# Substitutions in an antibody Fv directed at a barstar domain protein

The target was a bacterial barstar (barnase inhibitor) domain-containing protein.

Target sequence: MNQTNSPERTLTIDGARIDGIADFYAEINRVFMAQEDWELGVSLDAVDDMLYGGYGAAQGNAPVRLRWLNAEHSRTRLDIAATRAHYLDKLARPDTFNHQHWLGVLHALEAGQGPTYFEQICQVIAGHPHFTLELA

Starting Fv, numbered sequentially along its heavy (H:) and light (L:) chains: VH: QVQLQESGPGLVKPSQTLSLTCSFSGFPNPGDEIAVGWIRQPSGKGLEWLAHIRFSGRTYYNPSLKSRLTISKDTSKNQVSLKITSVTAADTAVYFCAHSLDNGTPLLYWGQGTLVTVSS VL: DIQMTQSTSSLSASVGDRVTITCRASQSILYNFNWYQQKPGKAVKLLIYYANVVQSGVPSRFSGSGSGTDYTLTISSLQQEDFATYFCQQYLNNPWTFGQGTKLEIK

Predicted starting complex, target first:
Amino acid sequence: MNQTNSPERTLTIDGARIDGIADFYAEINRVFMAQEDWELGVSLDAVDDMLYGGYGAAQGNAPVRLRWLNAEHSRTRLDIAATRAHYLDKLARPDTFNHQHWLGVLHALEAGQGPTYFEQICQVIAGHPHFTLELA
Amino acid sequence: QVQLQESGPGLVKPSQTLSLTCSFSGFPNPGDEIAVGWIRQPSGKGLEWLAHIRFSGRTYYNPSLKSRLTISKDTSKNQVSLKITSVTAADTAVYFCAHSLDNGTPLLYWGQGTLVTVSS
Amino acid sequence: DIQMTQSTSSLSASVGDRVTITCRASQSILYNFNWYQQKPGKAVKLLIYYANVVQSGVPSRFSGSGSGTDYTLTISSLQQEDFATYFCQQYLNNPWTFGQGTKLEIK
């Protein structure tokens, strides 16, 4: 017997709109924060906080299927090059970001260790059991 | 560089509230999303995460203890506090505070710990 | 809750030995995994984060590996200062949980 109608909500992000980290946050705000009069901060901590269900479309504890359409496009645009650029931006501002720490993180990335930005996003989502991530 | 130091009462009677303070210095750069957490270790046992607070103000608690825990910060004093209500002998442990940076929760720098004994 | 199991509570080894310490998660944790070193009278020290990234200032003889549910810490040539208790930790979800610890003792 096939299950054709679930009480689970579906939220869809369009990976074709995601050409870099800034675009990822624009898409997150478009999908999750449409009913709010403020925008989510541009950080994975903010995404993590949101996914606990305190506000926006993530509100509540009901199961959510999160469909990431065109995920391979997003993966490519959020891969090692984007991740490197993100860390280099932090390194360019040593009064703002811990230079020794981010230099170590960048070095690990260049050695093929540590996550890409795409992987970091997926890991944050995976930490919230009522969300099921579907890469399409 | 970053240094954390716990302070607490040493001895607390059952049913009282345990209050702990983490004082920190040498804090890293203002753009990093900083969190301070509390971990405890009963004698001869493993580590138990209790709570953490991000400097944005968001708080996180171990669900098994949430009803008894309150974590708060005072940024003007560079302090984070933890309160545990209605203590019992099971709350006897060394209490650590620890600091983490953005994009993960490795507990990068730890204090030396402070022993709290719950005894009549 | 995600349970972290270090099947070996105590391990004896000699200086110069290659040592491995294992940790198993009750479900996949996607590299959200750290190793810590604890010595009596000293602050706990982060060794490895994201399962395989060696923290700045940690000697190169330490390495981490693993994926999914199974993770290992390796010390390639044990030194006198490495005798300590080692804890694994997951941080994928709340509550963050630690393994029970593996005490590495001199043989």
């Amino acid at each position: 017997m096939n299950q054709t109608n679930s009480p689970e909500r579906t939220l869809t992000i369009d990976g074709a709109r995601i050409d870099g980290i800034a675009d990822f946050y624009a898409e997150i705000n478009r999908v999750f924060m449409a009913q709010e009069d403020w925008e989510l901060g541009v950080s994975l901590d903010a995404v993590d906080d949101m996914l606990y269900g305190g506000y926006g479309a993530a509100q509540g504890n009901a199961p959510v299927r999160l469909r990431w359409l065109n995920a391979e496009h997003s993966r490519t645009r959020l891969d090692i090059a984007a991740t490197r650029a993100h860390y280099l931006d932090k390194l360019a501002r040593p009064d703002t970001f811990n230079h020794q720490h981010w230099l170590g993180v960048l070095h690990a990335l260049e050695a093929g260790q540590g996550p890409t930005y795409f992987e970091q996003i997926c890991q944050v989502i995976a930490g919230h059991p009522h969300f099921t991530l579907e890469l399409a | 560089q970053v240094q954390l130091q716990e302070s607490g009462p040493g001895l607390v009677k059952p049913s009282q509230t345990l209050s702990l303070t983490c004082s920190f210095s040498g804090f890293p750069n203002p753009g990093d999303e900083i969190a301070v957490g509390w971990i405890r270790q009963p004698s001869g046992k493993g580590l138990e995460w209790l709570a953490h607070i991000r400097f944005s103000g968001r708080t996180y608690y171990n669900p098994s203890l949430k009803s008894r825990l309150t974590i708060s910060k005072d940024t003007s004093k560079n302090q984070v506090s933890l309160k545990i209500t209605s203590v019992t002998a099971a709350d006897t442990a060394v209490y650590f505070c620890a600091h983490s940076l953005d994009n993960g929760t490795p507990l990068l720098y730890w204090g030396q710990g402070t022993l709290v004994t719950v005894s009549s | 809750d995600i349970q972290m199991t270090q099947s070996t509570s105590s391990l004896s080894a000699s200086v110069g030995d290659r040592v491995t310490i294992t940790c198993r998660a009750s479900q996949s944790i996607l590299y959200n995994f750290n190793w810590y070193q604890q010595k009596p009278g000293k602050a706990v020290k982060l060794l490895i984060y994201y399962a395989n990234v060696v923290q700045s200032g940690v000697p190169s003889r330490f390495s981490g590996s693993g994926s999914g549910t199974d993770y290992t810490l390796t010390i390639s040539s044990l030194q006198q200062e490495d005798f300590a208790t080692y804890f694994c930790q997951q941080y994928l979800n709340n509550p963050w949980t630690f393994g029970q610890g593996t005490k590495l003792e001199i043989k």

All structures and binding effects here were predicted, and experiments might show otherwise.

## Round 1: H:E33M

The H:E33M mutant was expected to bind far less avidly than the starting design, our initial baseline. H:Glu33, in CDR-H1, lay against target Asp45 despite their shared negative charge. Methionine removed that apparent repulsion, yet the Fv could no longer be placed reliably on the target. The original contacts did not explain the loss.

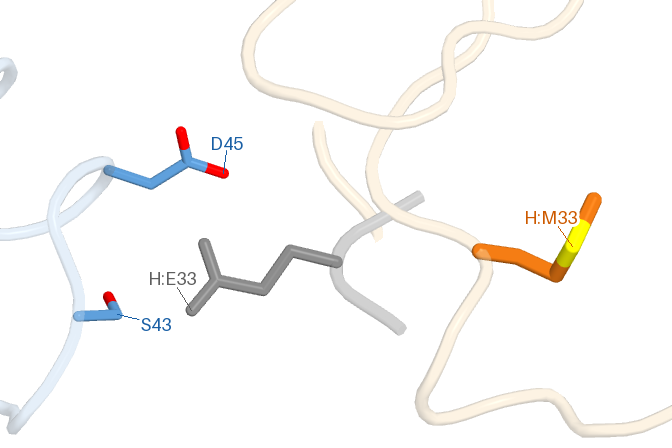
H:E33M overlaid on the earlier pose, with the old side chain gray, the new one orange, and target Ser43 and Asp45 blue. Only one of the repeated predictions is pictured each time, with dashes for its possible hydrogen bonds; the text goes by what most predictions agree on, which may be fewer bonds.

## Round 2: H:L101Y

H:L101Y was predicted to leave binding essentially unchanged. H:Leu101, in CDR-H3, rested against target His101. Tyrosine kept that contact and also reached target Asn98, hydrogen bonding to it, but elsewhere H:Tyr60 lost its hydrogen bond to target Asp49. Gain and loss may have cancelled, and leucine stayed.

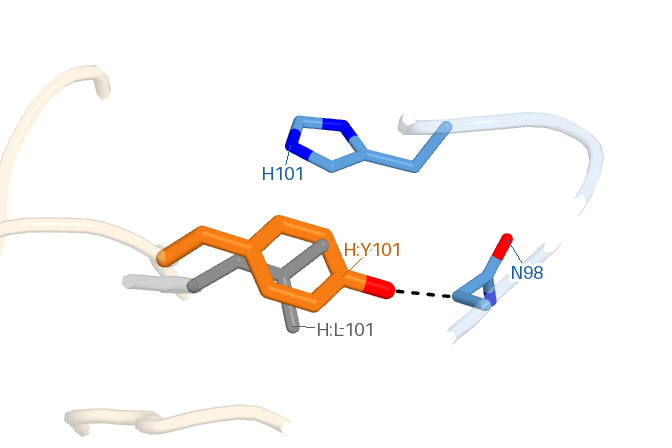
H:L101Y beside target Asn98 and His101.

## Round 3: H:N29H

Carrying H:N29H, the Fv was modelled to bind worse than the baseline. H:Asn29, in CDR-H1, had hydrogen bonded to the backbone of a target loop at Pro94, Asp95, Phe97 and Asn98. Histidine kept only the Pro94 bond and lost touch with target Thr96, and the pose shifted. The compact amide probably fitted this loop better than a ring could, and it was retained.

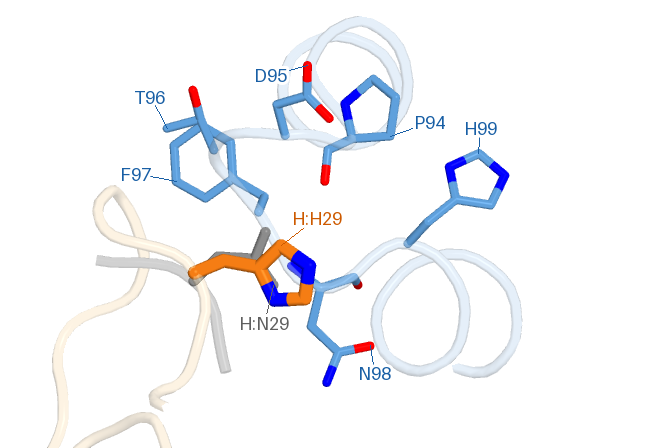
H:N29H with the target segment from Pro94 to His99.

## Round 4: L:Y91G

The calculations placed L:Y91G far below the baseline, and it was dropped. L:Tyr91, in CDR-L3, had no persistent contact with the target, yet the glycine variant gave no dependable binding orientation. Direct contacts could not account for this. The ring may have supported neighbouring loops, or glycine may have made CDR-L3 too flexible.

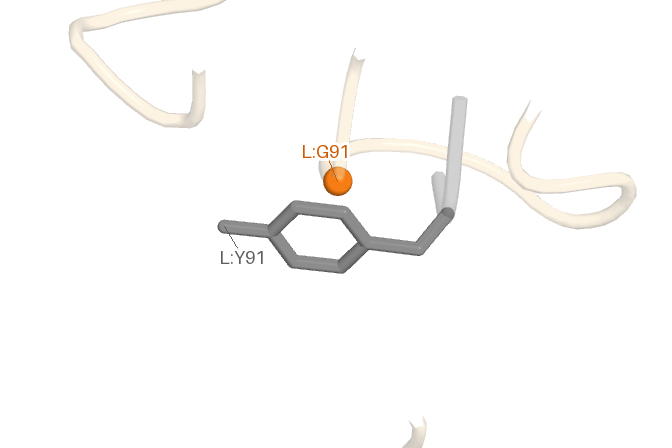
L:Y91G, with no target residue near enough to be drawn.

## Round 5: H:R54Y

Predicted affinity was severely compromised by H:R54Y. H:Arg54, in CDR-H2, formed salt bridges with Asp45, Asp48 and Asp49 on a target helix and hydrogen bonded to the backbone of that same Asp45. With tyrosine, no convincing complex emerged. A neutral ring presumably could not replace a positive charge amid clustered carboxylates.

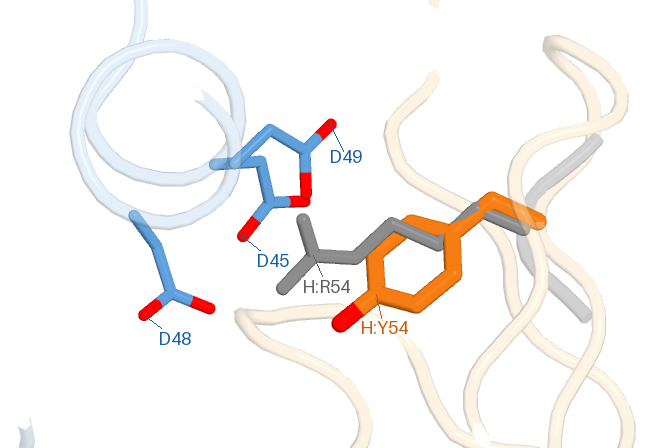
H:R54Y superposed on the earlier pose, with target Asp45, Asp48 and Asp49.

## Round 6: H:R54S

For computed binding, H:R54S was very harmful. Serine offered neither the charge nor the reach to bridge the target aspartates, and the placement of the Fv was again uncertain. With large and small neutral residues both faring badly, the likely requirement was the guanidinium group itself. H:Arg54 stayed.

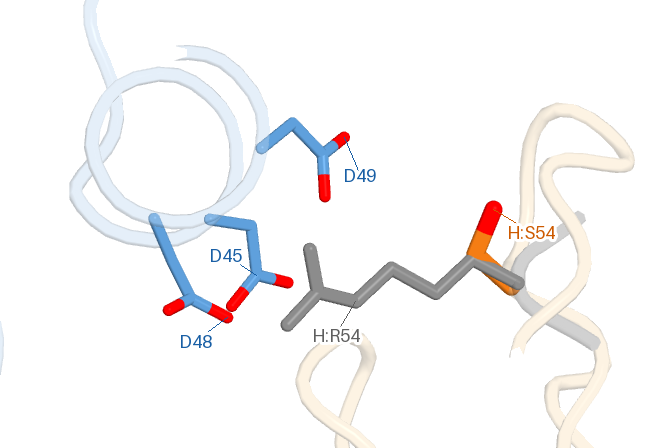
H:R54S laid onto the earlier pose, near target Asp45, Asp48 and Asp49.

## Round 7: L:N32R

The L:N32R mutant was expected to bind much less tightly than the baseline and was set aside. L:Asn32, in CDR-L1, only grazed target Gln123, so there was little direct interaction to lose. The variant yielded no trustworthy structure, but a long, charged side chain may have been hard to accommodate against this target helix.

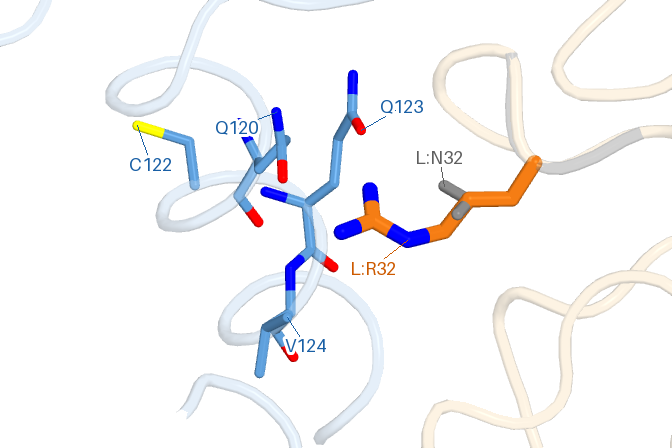
L:N32R overlaid on the earlier pose, with target Gln120, Cys122, Gln123 and Val124.

## Round 8: H:Y60H

In the computational screen, H:Y60H was predicted to strengthen binding, and it entered the baseline. Like the tyrosine before it, this CDR-H2 histidine hydrogen bonded to target Asp49 and leaned on target Tyr52. Elsewhere, L:Val53 lost contact with target Gln113. The contacts therefore left the gain unexplained, although a smaller, more polar ring may have suited the acidic surroundings.

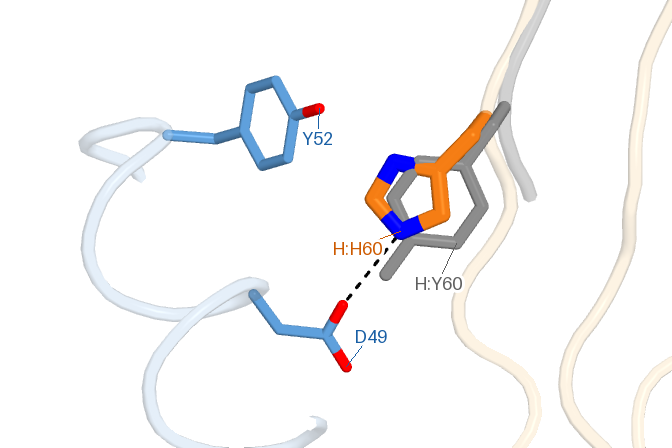
H:Y60H beside target Asp49 and Tyr52.

## Round 9: H:G31V

With H:G31V, the Fv was predicted to bind worse than the new baseline. H:Gly31, in CDR-H1, had made a main-chain hydrogen bond with the backbone of target Thr96. Valine held no lasting contact, and the Fv moved. That close approach probably depended on the small size or conformational freedom of glycine, which was kept.

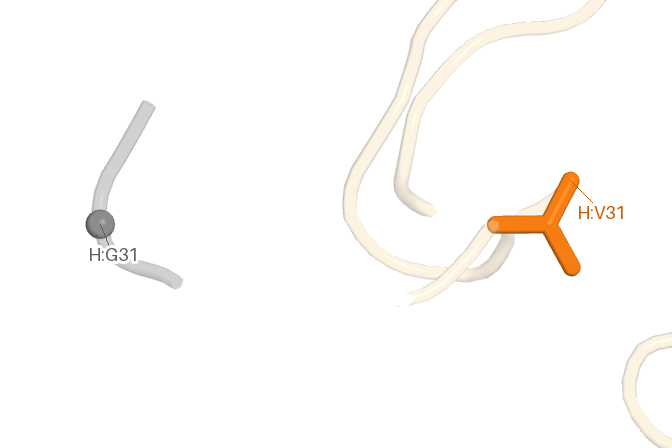
H:G31V with the old binder laid onto the new pose and no target residue close enough to draw.

## Round 10: H:L101D

Modelling put H:L101D below the baseline, so leucine remained. In the baseline, H:Leu101 lay against both Asn98 and His101 of the target, whereas aspartate scarcely reached the histidine and the pose changed. Since tyrosine had been tolerated, the position seemed to need enough uncharged bulk to cover this patch.

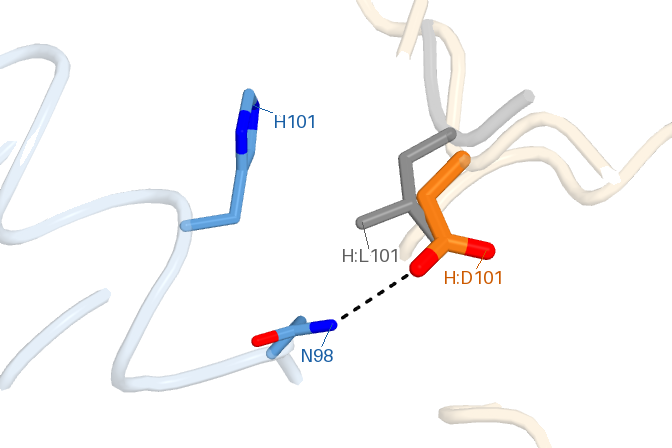
H:L101D with target Asn98 and His101.

## Round 11: L:N52R

Predicted affinity improved with L:N52R, which joined H:Y60H in the baseline. L:Asn52, in CDR-L2, had used its own backbone to hydrogen bond to target Gln113. Arginine instead bonded to the backbone of that glutamine and lay along the residue.

The pose also shifted. H:Arg58 gained a salt bridge to target Asp49, H:Asn103 settled against target Asp45, and L:Val53 recovered its contact with target Gln113. The benefit may thus have been spread across both chains.

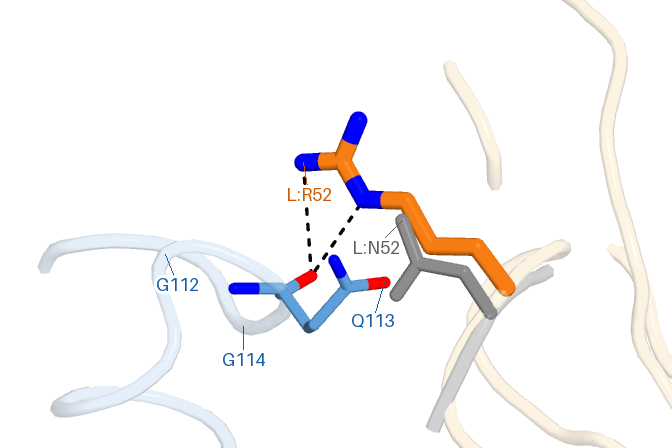
L:N52R beside target Gly112, Gln113 and Gly114.

## Round 12: L:R52S

L:R52S was highly detrimental to modelled binding, and arginine was retained. Serine only brushed target Gln113, losing the hydrogen bond and the packing. Farther away, H:Asn29 lost its bonds to the target backbone at Asp95 and Asn98, and L:Asn93 exchanged its bond to target Gly127 for simple contact. Serine was perhaps too short to hold this edge of the interface, which asparagine had managed and arginine did better.

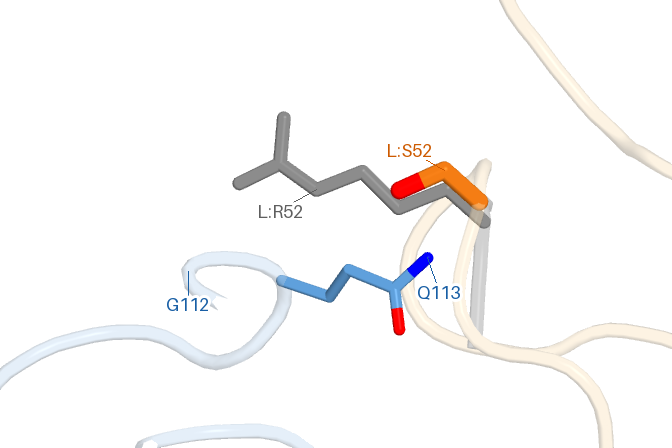
L:R52S with target Gly112 and Gln113.

## Round 13: L:Y50A

The L:Y50A mutant was expected to bind far more weakly than the baseline. L:Tyr50, in CDR-L2, spanned target Gln113, Gly114, Pro115 and Gln123, hydrogen bonding to the last. Alanine sustained none of this, and L:Asn93 again lost its bond to target Gly127. The tyrosine, which stayed, apparently supplied a broad surface linking a target loop to the adjacent helix.

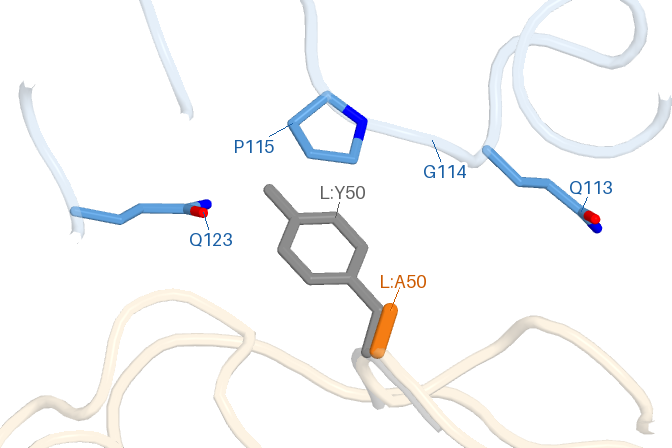
L:Y50A with target Gln113, Gly114, Pro115 and Gln123.

## Round 14: H:N103G

The screen predicted about the same binding for H:N103G, and it was not adopted. H:Asn103, in CDR-H3, touched target Asp45 and hydrogen bonded to it through the binder's main chain. Glycine made only marginal contact, but H:Arg54 regained a bond to the backbone of that aspartate, which may have compensated.

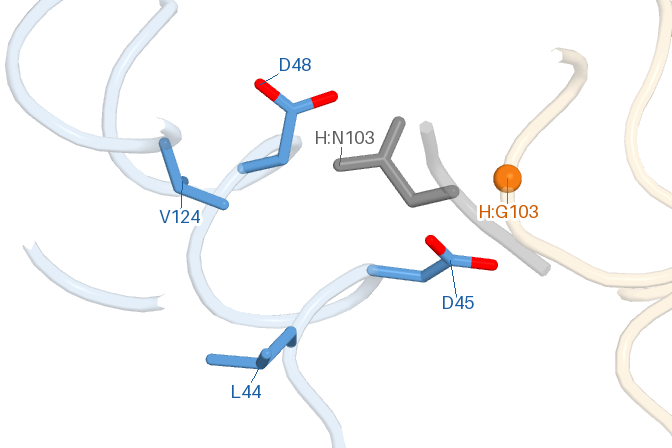
H:N103G near target Leu44, Asp45, Asp48 and Val124.

## Round 15: H:R58F

Carrying H:R58F, the Fv was computed to bind better and became the baseline. H:Arg58, in CDR-H2, had formed a salt bridge with target Asp49. Phenylalanine gave up the charge but still touched that residue, and extended its packing to target Tyr52 and Tyr55. The backbone of H:Tyr61 gained a hydrogen bond to target Tyr52, while L:Asn94 lost contact with that ring and H:Asn29 lost its bond to target Asn98. Aromatic packing plausibly outweighed the losses, particularly as H:Arg54 and H:His60 still provided polar partners for the aspartate.

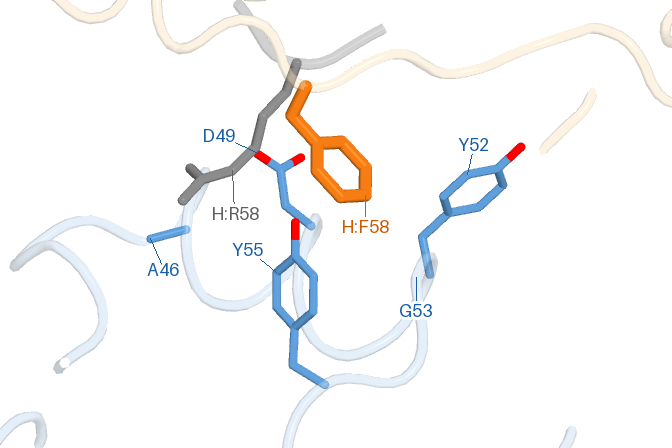
H:R58F with target Ala46, Asp49, Tyr52, Gly53 and Tyr55.

## Round 16: L:N32L

The calculations placed L:N32L about level with the baseline, so asparagine stayed. Leucine turned a glancing contact with target Gln123 into proper packing, without evident benefit. Taken with the arginine result, this suggested that the site accepted a modest neutral side chain, whether polar or hydrophobic.

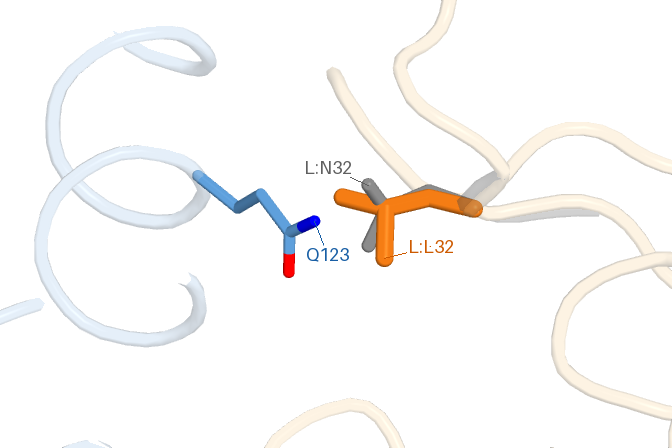
L:N32L beside target Gln123.

## Round 17: L:N93S

Predicted affinity was essentially unaltered by L:N93S, which was not carried forward. L:Asn93, in CDR-L3, hydrogen bonded to the backbone of target Gly127. Serine preserved the bond and added some packing against the same residue, so either small polar side chain appeared adequate.

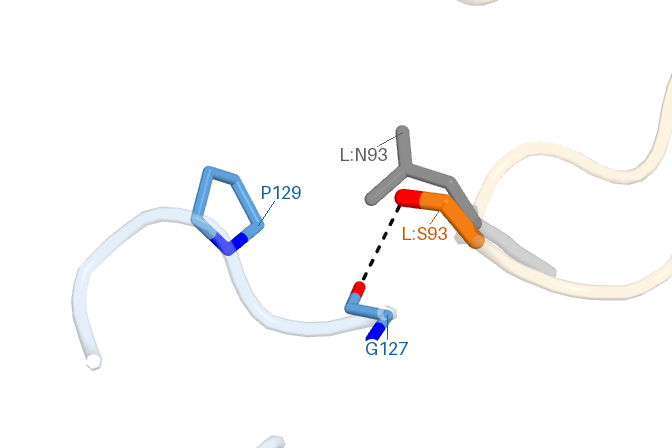
L:N93S with target Gly127 and Pro129.

## The final design

The best design combined H:Y60H, L:N52R and H:R58F. It was predicted to bind far better than the starting Fv, and its interface was modelled with confidence.

Final sequence: VH: QVQLQESGPGLVKPSQTLSLTCSFSGFPNPGDEIAVGWIRQPSGKGLEWLAHIRFSGFTHYNPSLKSRLTISKDTSKNQVSLKITSVTAADTAVYFCAHSLDNGTPLLYWGQGTLVTVSS VL: DIQMTQSTSSLSASVGDRVTITCRASQSILYNFNWYQQKPGKAVKLLIYYARVVQSGVPSRFSGSGSGTDYTLTISSLQQEDFATYFCQQYLNNPWTFGQGTKLEIK

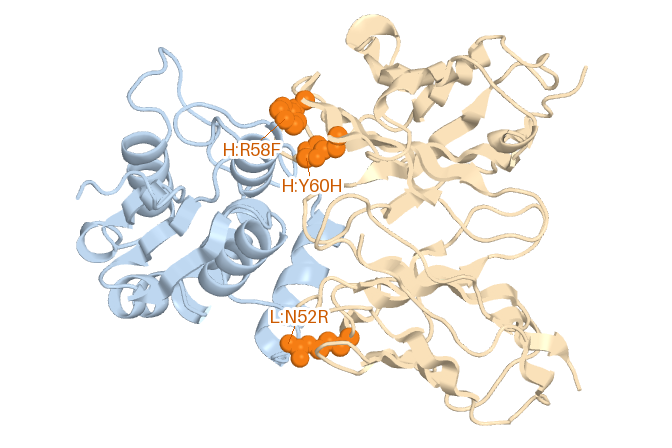
The final complex, with the target pale blue, the binder pale orange, and the side chains changed by H:R58F, H:Y60H and L:N52R as orange spheres.

## What this target wanted from a binder

At the target's acidic helix, the predictions favored the positive charge of H:Arg54 facing Asp45, Asp48 and Asp49. Beside it they preferred rings: polar H:His60 at target Asp49 and Tyr52, and hydrophobic H:Phe58 reaching target Tyr52 and Tyr55.

Along the target loop from Pro94 to Asn98, they favored compact residues able to bond to backbone, namely H:Asn29 and H:Gly31, with uncharged bulk such as H:Leu101 covering nearby target His101. On the light-chain side, they favored the broad ring of L:Tyr50 between target Pro115 and Gln123, and the long side chain of L:Arg52 at target Gln113. H:Asn103 and L:Asn93 each tolerated a smaller replacement.

The predictions argued against neutralizing H:Arg54, enlarging H:Asn29 or H:Gly31, truncating L:Tyr50 or L:Arg52, and replacing H:Leu101 with aspartate or L:Asn32 with arginine. They also favored keeping H:Glu33 and L:Tyr91, although one sat beside a like charge and the other had no regular contact with the target.